The site on human PHLDB1 (pleckstrin homology-like domain family B member 1) posed a mixed chemical problem. An exposed strand offered backbone hydrogen bonds, while the helix beside it carried nonpolar side chains among charged ones. A binder had to cover the nonpolar surface without stranding those charges away from water. All structures and outcomes described here were computed, and none came from an assay.

Target sequence: SKVCRGYLVKMGGKIKSWKKRWFVFDRLKRTLSYYVDKHETKLKGVIYFQAIEEVYYDHLRSAAKKRFFRFTMVTESPNPALTFCVKTHDRLYYMVAPSAEAMRIWMDVIVTGAE

Starting nanobody: EVQLVESGGGLVQPGGSLRLSCAASGFTFDDYYMSWVRQAPGKGLEWIGRIYSGGSTSYNPSLKSLVTISRDNSKNTLYLQMNSLRAEDTATYYCAREWYFKRTDSSGKTTYYMDVWGQGTTVTVSS

Predicted starting complex, target first:
Amino acid sequence: SKVCRGYLVKMGGKIKSWKKRWFVFDRLKRTLSYYVDKHETKLKGVIYFQAIEEVYYDHLRSAAKKRFFRFTMVTESPNPALTFCVKTHDRLYYMVAPSAEAMRIWMDVIVTGAE
Amino acid sequence: EVQLVESGGGLVQPGGSLRLSCAASGFTFDDYYMSWVRQAPGKGLEWIGRIYSGGSTSYNPSLKSLVTISRDNSKNTLYLQMNSLRAEDTATYYCAREWYFKRTDSSGKTTYYMDVWGQGTTVTVSS
């Protein structure tokens, strides 16, 4: 798909709290942007595909912790089973999807976009 | 215990078709990426393709026209459909579990961590 839109709950950058944001994946622009809400009038951030260094499901991080991950972060997700992570060079994003199916769709588009 | 078991290999004539299966157990199959990899006798490993947890696929460009990867999450099974087989497709075919995208070099090359492998199934294409 060329565009994917929907709400995800993400951990805030400065204030460590979970915030609902409207995410827009755009394969042509090569961006994952997020807004205050679905009206897309107030942009809160942009993740460029080329800045994405790692993508993984949060719950699988524990299974591989001994080899790949040094931190057991940090903040409790409201739903760890529906949380996926996107790491850029200066930030680790935690996103919670509304369902397992939505989570897998977002992971597919983000990973294939970042490749 | 996490296991992957390939099946469906055997002898096939040039131009023929074959479907390989990979039965998964001991983990939440739906959440993992899965790859097929092959090794021809005396050669290195060659990546065939990957199916992502949401069903998207990515293929080795040199094999793209010959193969189709699919999964049936209700059966915990990964498939590789191969068509128009040639003698050079003779190899041991492995399925592998992955879950972790990482960009590891300045060229933008990505790598994935294949943490569990099957034992392989052998395909021989008779000349």

Residues were numbered sequentially along each chain, not by an antibody scheme. Initially, the binder's CDR3 loop lay along target strand E53–Y57, its CDR2 met the helix around target D108, and its CDR1 reached target H59, L60 and R104. Each candidate was built from and compared with the baseline, the best design so far.

## Candidate 1: W99I

With the starting design as reference, W99I was predicted to be worse. The CDR3 tryptophan had rested against target Y56, L60, R61 and A64. The isoleucine variant could not be placed reliably, so its contacts offered no explanation, and the baseline stood.

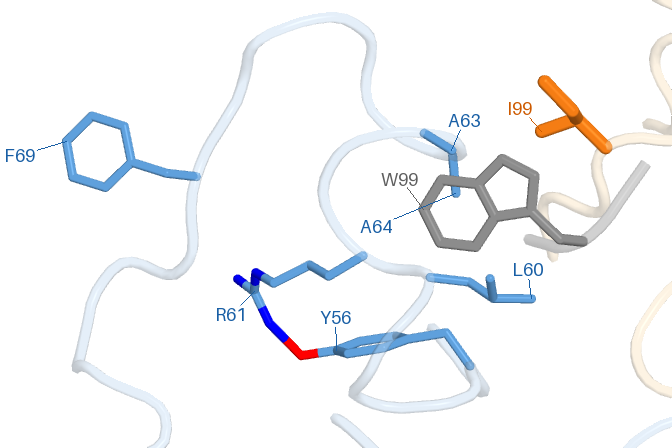
W99I, with the old side chain gray, the new one orange, and target residues including Y56, L60 and R61 blue. Dashes in these pictures mark polar contacts in a single prediction; a bond that most other predictions lack is treated as absent in the text.

## Candidate 2: W99L, Y100W

Bearing W99L and Y100W, the binder was predicted to bind about as strongly as before. Binder Y100 had lain against target E54 and Y56, but neither new residue made steady contact, and binder F101 lost its backbone bond to target V55. New packing between binder Y33 and target V111 may have partly compensated. Neither substitution was kept.

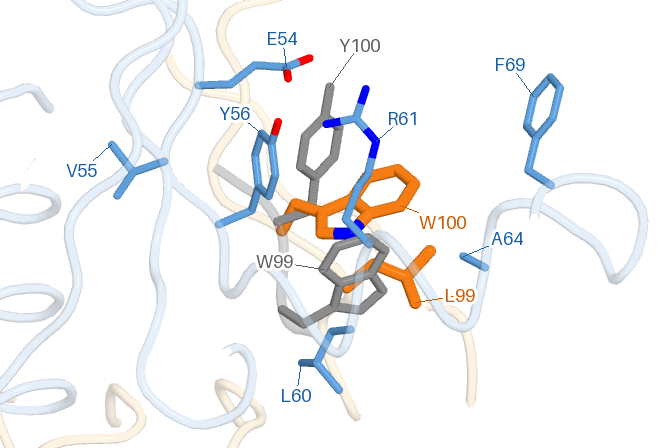
W99L and Y100W with target E54, Y56, L60 and R61.

## Candidate 3: S56N, Y112I

Versus the baseline, S56N with Y112I was predicted to bind far worse and was discarded. In CDR2, S56 had hydrogen-bonded to target D108 through backbone and side chain, whereas binder Y112 had no steady partner. Disruption near target D108 was plausible, but no dependable complex emerged to show it.

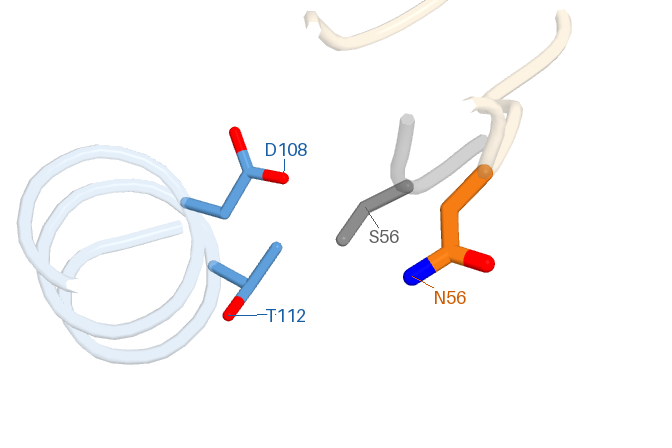
S56N with target D108 and T112.

## Candidate 4: S56R, W99L

Modeling suggested that, upon S56R and W99L, the binder lost much of its affinity. Its placement was uncertain, and the pair was dropped. Arginine can pair with aspartate, but both candidates replacing binder S56 fared badly, hinting that a small side chain fitted better beside target D108. Neither isolated that effect.

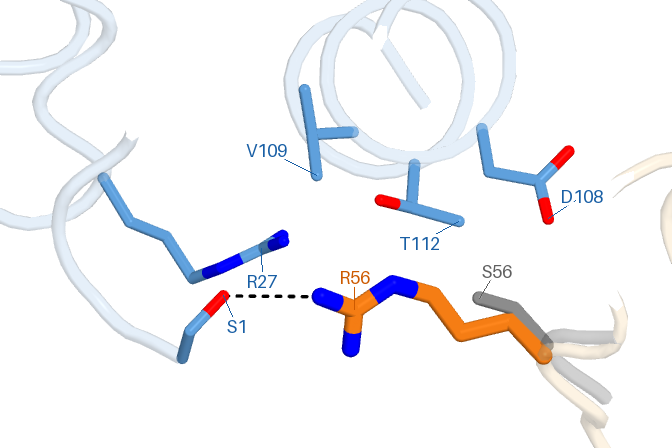
S56R with target R27, D108, V109 and T112.

## Candidate 5: Y33W

In short, Y33W gave better predicted binding and became the baseline. The CDR1 tyrosine had only grazed target M107 and V111. Tryptophan settled against both and hydrogen-bonded to target D108, probably because indole combines a larger nonpolar face with an NH donor. Nearby, binder S53 traded its contacts with target Y57 for a backbone hydrogen bond to target D108.

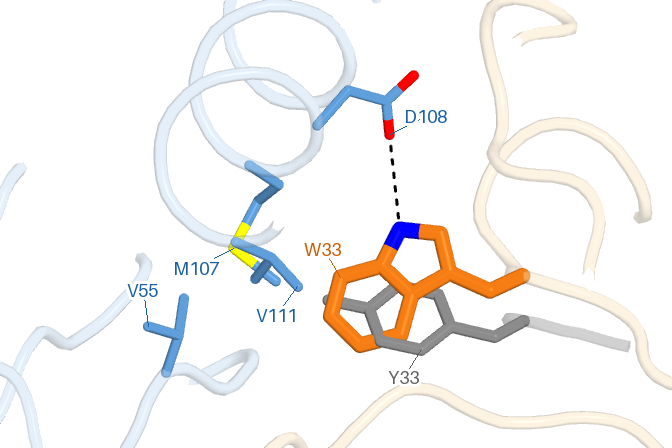
Y33W with target V55, M107, D108 and V111.

## Candidate 6: W33Y, W99L, T104Y

W33Y, W99L and T104Y sent predicted binding down against the baseline and were not retained. No trustworthy arrangement was found. Giving up binder W33's contacts with the target helix was a likely contributor, although binder W99 had also touched the target. Binder T104 had made no steady contact.

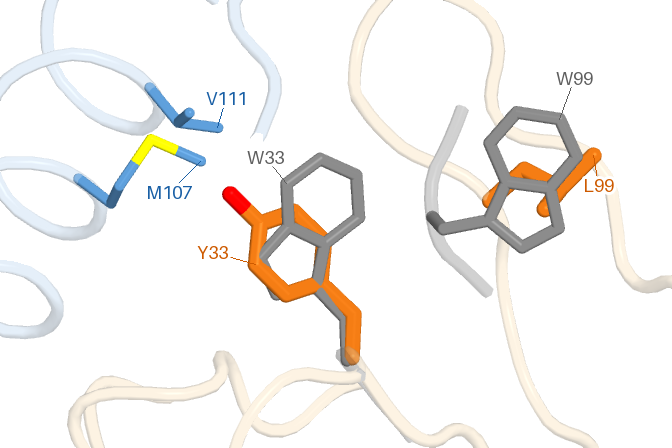
W99L and W33Y, with the old binder laid onto the new pose, and target M107 and V111.

## Candidate 7: G54R, Y100K, K102I

Compared with the baseline, G54R, Y100K and K102I were together predicted to be far worse and were rejected. Binder G54 had bonded through its backbone to target D108, binder Y100 had engaged target E54, Y56 and R61, and binder K102 had merely brushed the strand. Without a reliable new structure, the cause remained unknown.

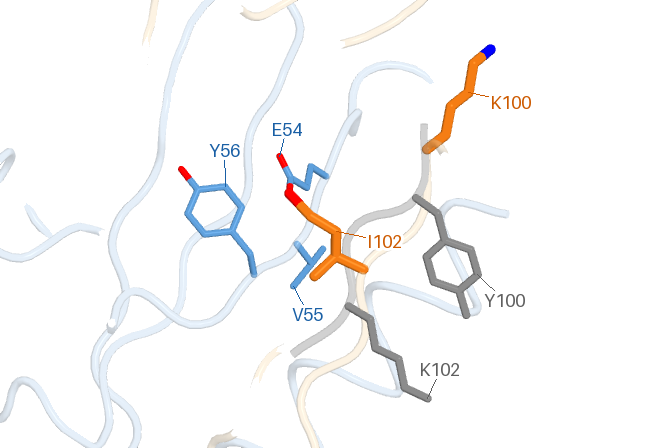
Y100K and K102I, with the old binder laid onto the new pose, and target E54, V55 and Y56.

## Candidate 8: D31L, Y100K, T104N

Carrying D31L, Y100K and T104N, the binder was predicted to bind far more strongly and became the baseline. Binder L31 kept a backbone bond to target Y57 and covered nonpolar target A100 and M103, while binder D30 took over the salt bridge to target R104. Binder K100 stayed against target Y56 and replaced tyrosine's hydrogen bond to target E54 with a salt bridge. Binder position 104 still had no steady partner.

Better matching of nonpolar surface and charge probably explained the gain, but no substitution could be credited alone. Indeed, Y100K had just appeared in a much poorer combination.

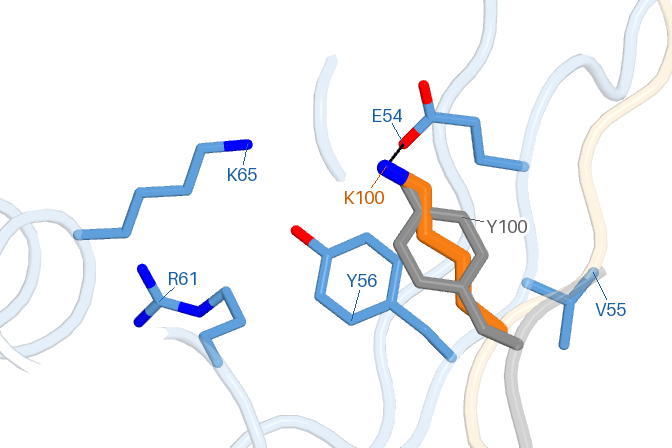
Y100K with target E54, Y56 and R61.

## Candidate 9: W99I

Against this baseline, W99I was expected to bind about equally well and was not adopted. Isoleucine preserved a backbone bond with target Y57 but lost tryptophan's packing against target Y56, L60 and R61. The same substitution had hurt the starting design, so contacts acquired since had perhaps made the large ring dispensable.

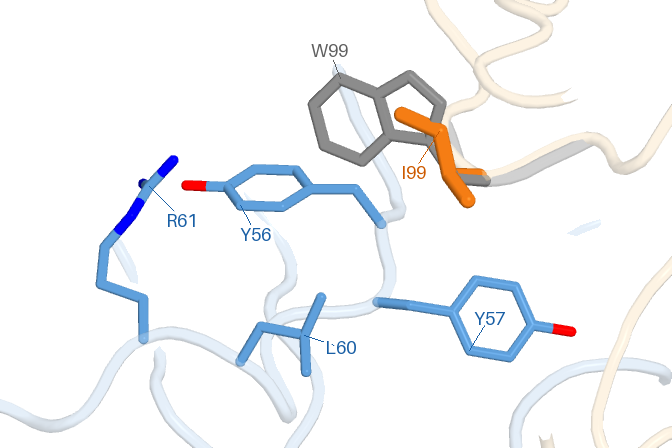
W99I with target Y56, Y57, L60 and R61.

## Candidate 10: D105P

Modeling indicated that the binder roughly retained its affinity upon D105P, leaving the baseline unchanged. This CDR3 proline stayed against target E53 while removing a like charge from beside it. Any relief may have been offset elsewhere, as binder D30 lost its contacts with target R104 and binder Y32 its hydrogen bond to target H59.

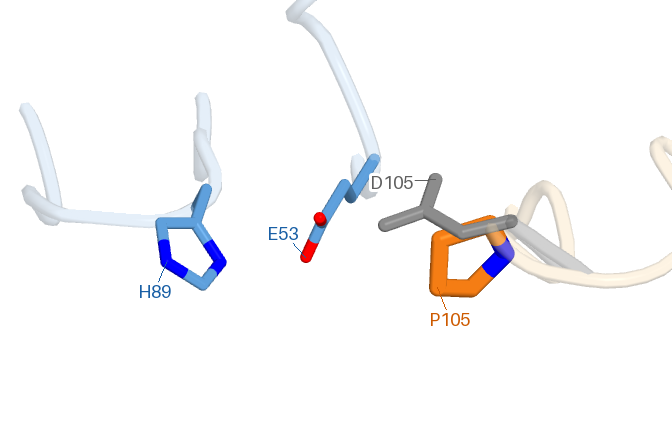
D105P with target E53 and H89.

## Candidate 11: S58N, E98D, K102I

For S58N, E98D and K102I, the prediction was essentially no change, and the baseline stayed. All the new side chains were peripheral: binder N58 skimmed target E115, binder D98 brushed target Y57 as glutamate had, and binder I102 touched target E54 less than lysine had. Binder D30 lost its salt bridge without an evident net penalty.

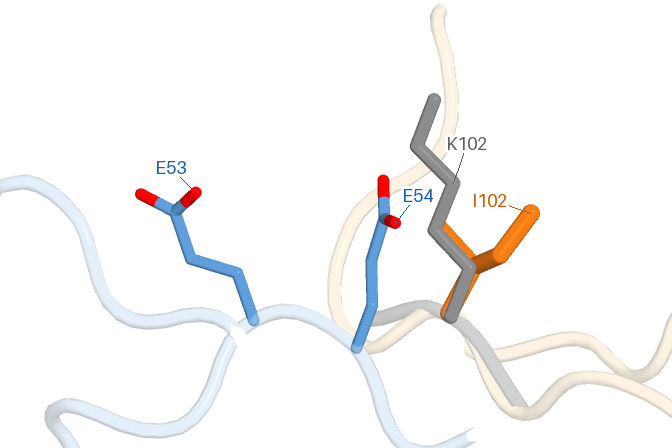
K102I with target E53 and E54.

## Candidate 12: E98D, W99I, D105P

E98D, W99I and D105P moved predicted binding slightly up and were carried forward. Binder I99 kept the backbone bond with target Y57 and leaned on target H59 instead of Y56, L60 and R61. Binder D98 remained marginal. Binder P105 removed the like charge near target E53, this time with the salt bridge to target R104 intact. That may have helped, although neither W99I nor D105P had improved the design alone.

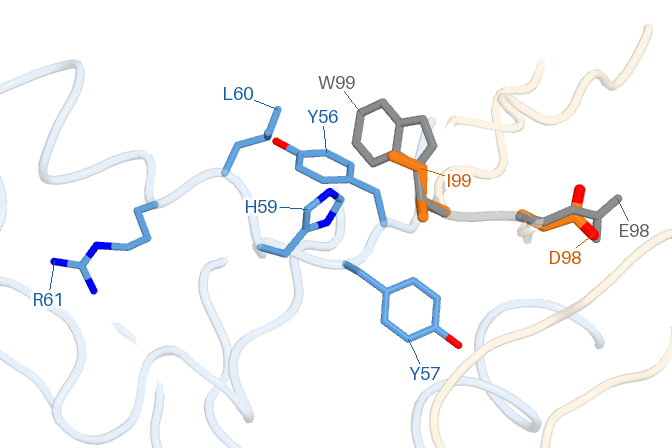
W99I and E98D with target Y56, Y57, H59 and L60.

## Candidate 13: S53T, G54R, K102I

Relative to the baseline, S53T, G54R and K102I were predicted to be about equivalent and were left out. Binder T53 added hydrogen bonds to target R104 and D108, and binder R54 formed a salt bridge with target D108. Meanwhile, binder I102 drew away from target E54, and binder D30 lost its salt bridge to target R104. Gains and losses may have cancelled.

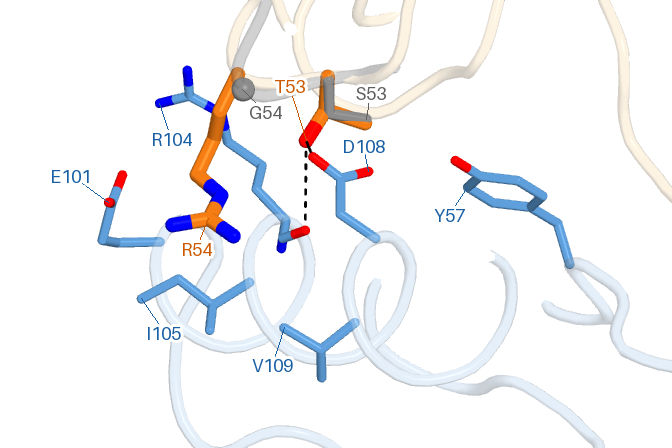
S53T and G54R with target R104, I105 and D108.

## Candidate 14: T111K

With T111K, the binder was predicted to bind less strongly, so threonine stayed. Neither side chain at this CDR3 position held a steady target contact. Binder D30 and S53 lost packing against target R104, and binder Y112 against target V111, but other contacts appeared. The effect seemed indirect, and its cause was unclear.

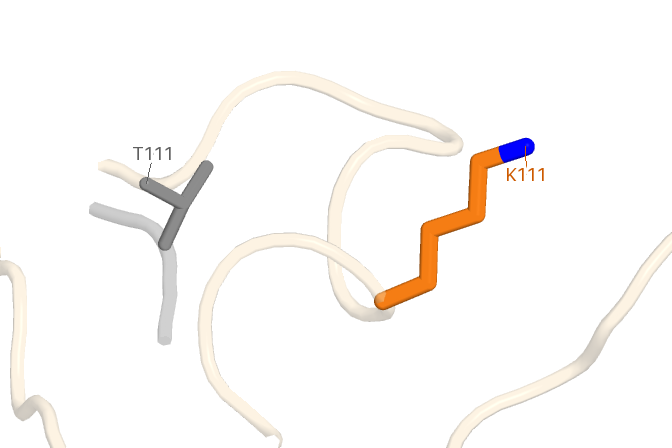
T111K, with the old binder laid onto the new pose and no target residue close enough to draw.

## Candidate 15: D30Q, Y112H

Versus the baseline, D30Q with Y112H was computed to bind worse and was set aside. Neutral binder Q30 still touched target R104 but could not form the salt bridge. Binder H112 kept tyrosine's hydrogen bond to target E115 but no longer covered target V111. Binder L31 and I99 also lost backbone bonds to target Y57. Any of these losses could have contributed.

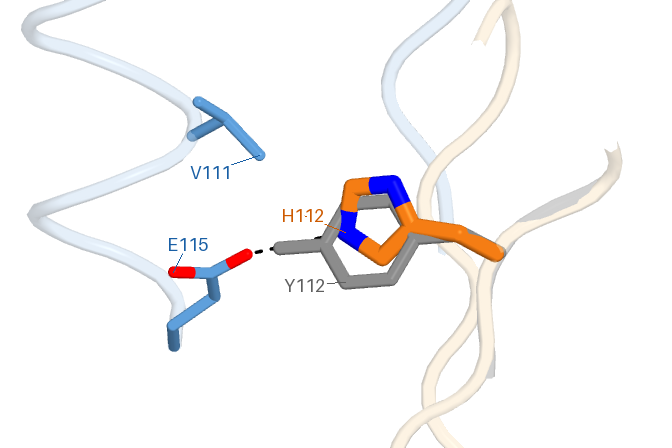
Y112H with target V111 and E115.

## What the predictions favored

Candidate 12 was the best design, predicted to bind far better than the start, with a confidently modelled interface. It carried D31L, Y33W, E98D, W99I, Y100K, T104N and D105P.

Final sequence: EVQLVESGGGLVQPGGSLRLSCAASGFTFDLYWMSWVRQAPGKGLEWIGRIYSGGSTSYNPSLKSLVTISRDNSKNTLYLQMNSLRAEDTATYYCARDIKFKRNPSSGKTTYYMDVWGQGTTVTVSS

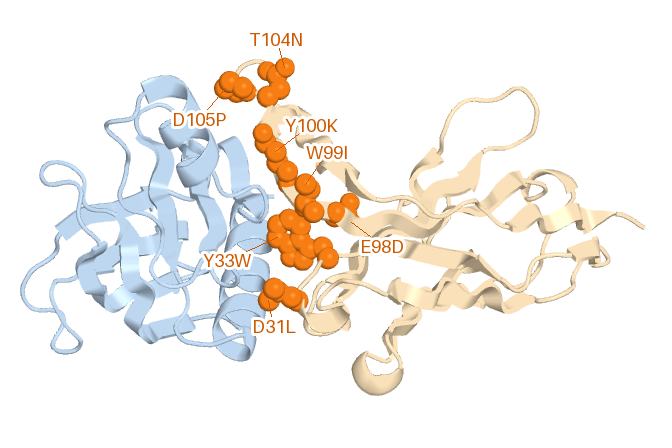
The final complex, with the target pale blue, the binder pale orange, and side chains differing from the start as orange spheres.

Along the target helix, the predictions favored tryptophan at binder position 33, covering target M107 and V111 while bonding to D108. This was the only gain isolated to one substitution. The best design also placed a nonpolar residue at binder 31 against target M103, an acid at binder 30 opposite target R104, and tyrosines at binder 52 and 112 spanning target V111 and E115.

Along the strand, the favored models paired backbone with backbone: binder I99, F101 and R103 with target Y57, V55 and E53, respectively. Binder F101 also supplied aromatic packing and binder R103 bonded to further target backbone, though neither was varied. Lysine at binder 100 complemented target E54, and binder 99 accepted isoleucine once the surrounding interface had improved.

The predictions argued against lysine at binder 111 and, less certainly because the substitutions came in groups, against enlarging binder S56 or neutralizing binder D30 while shrinking Y112.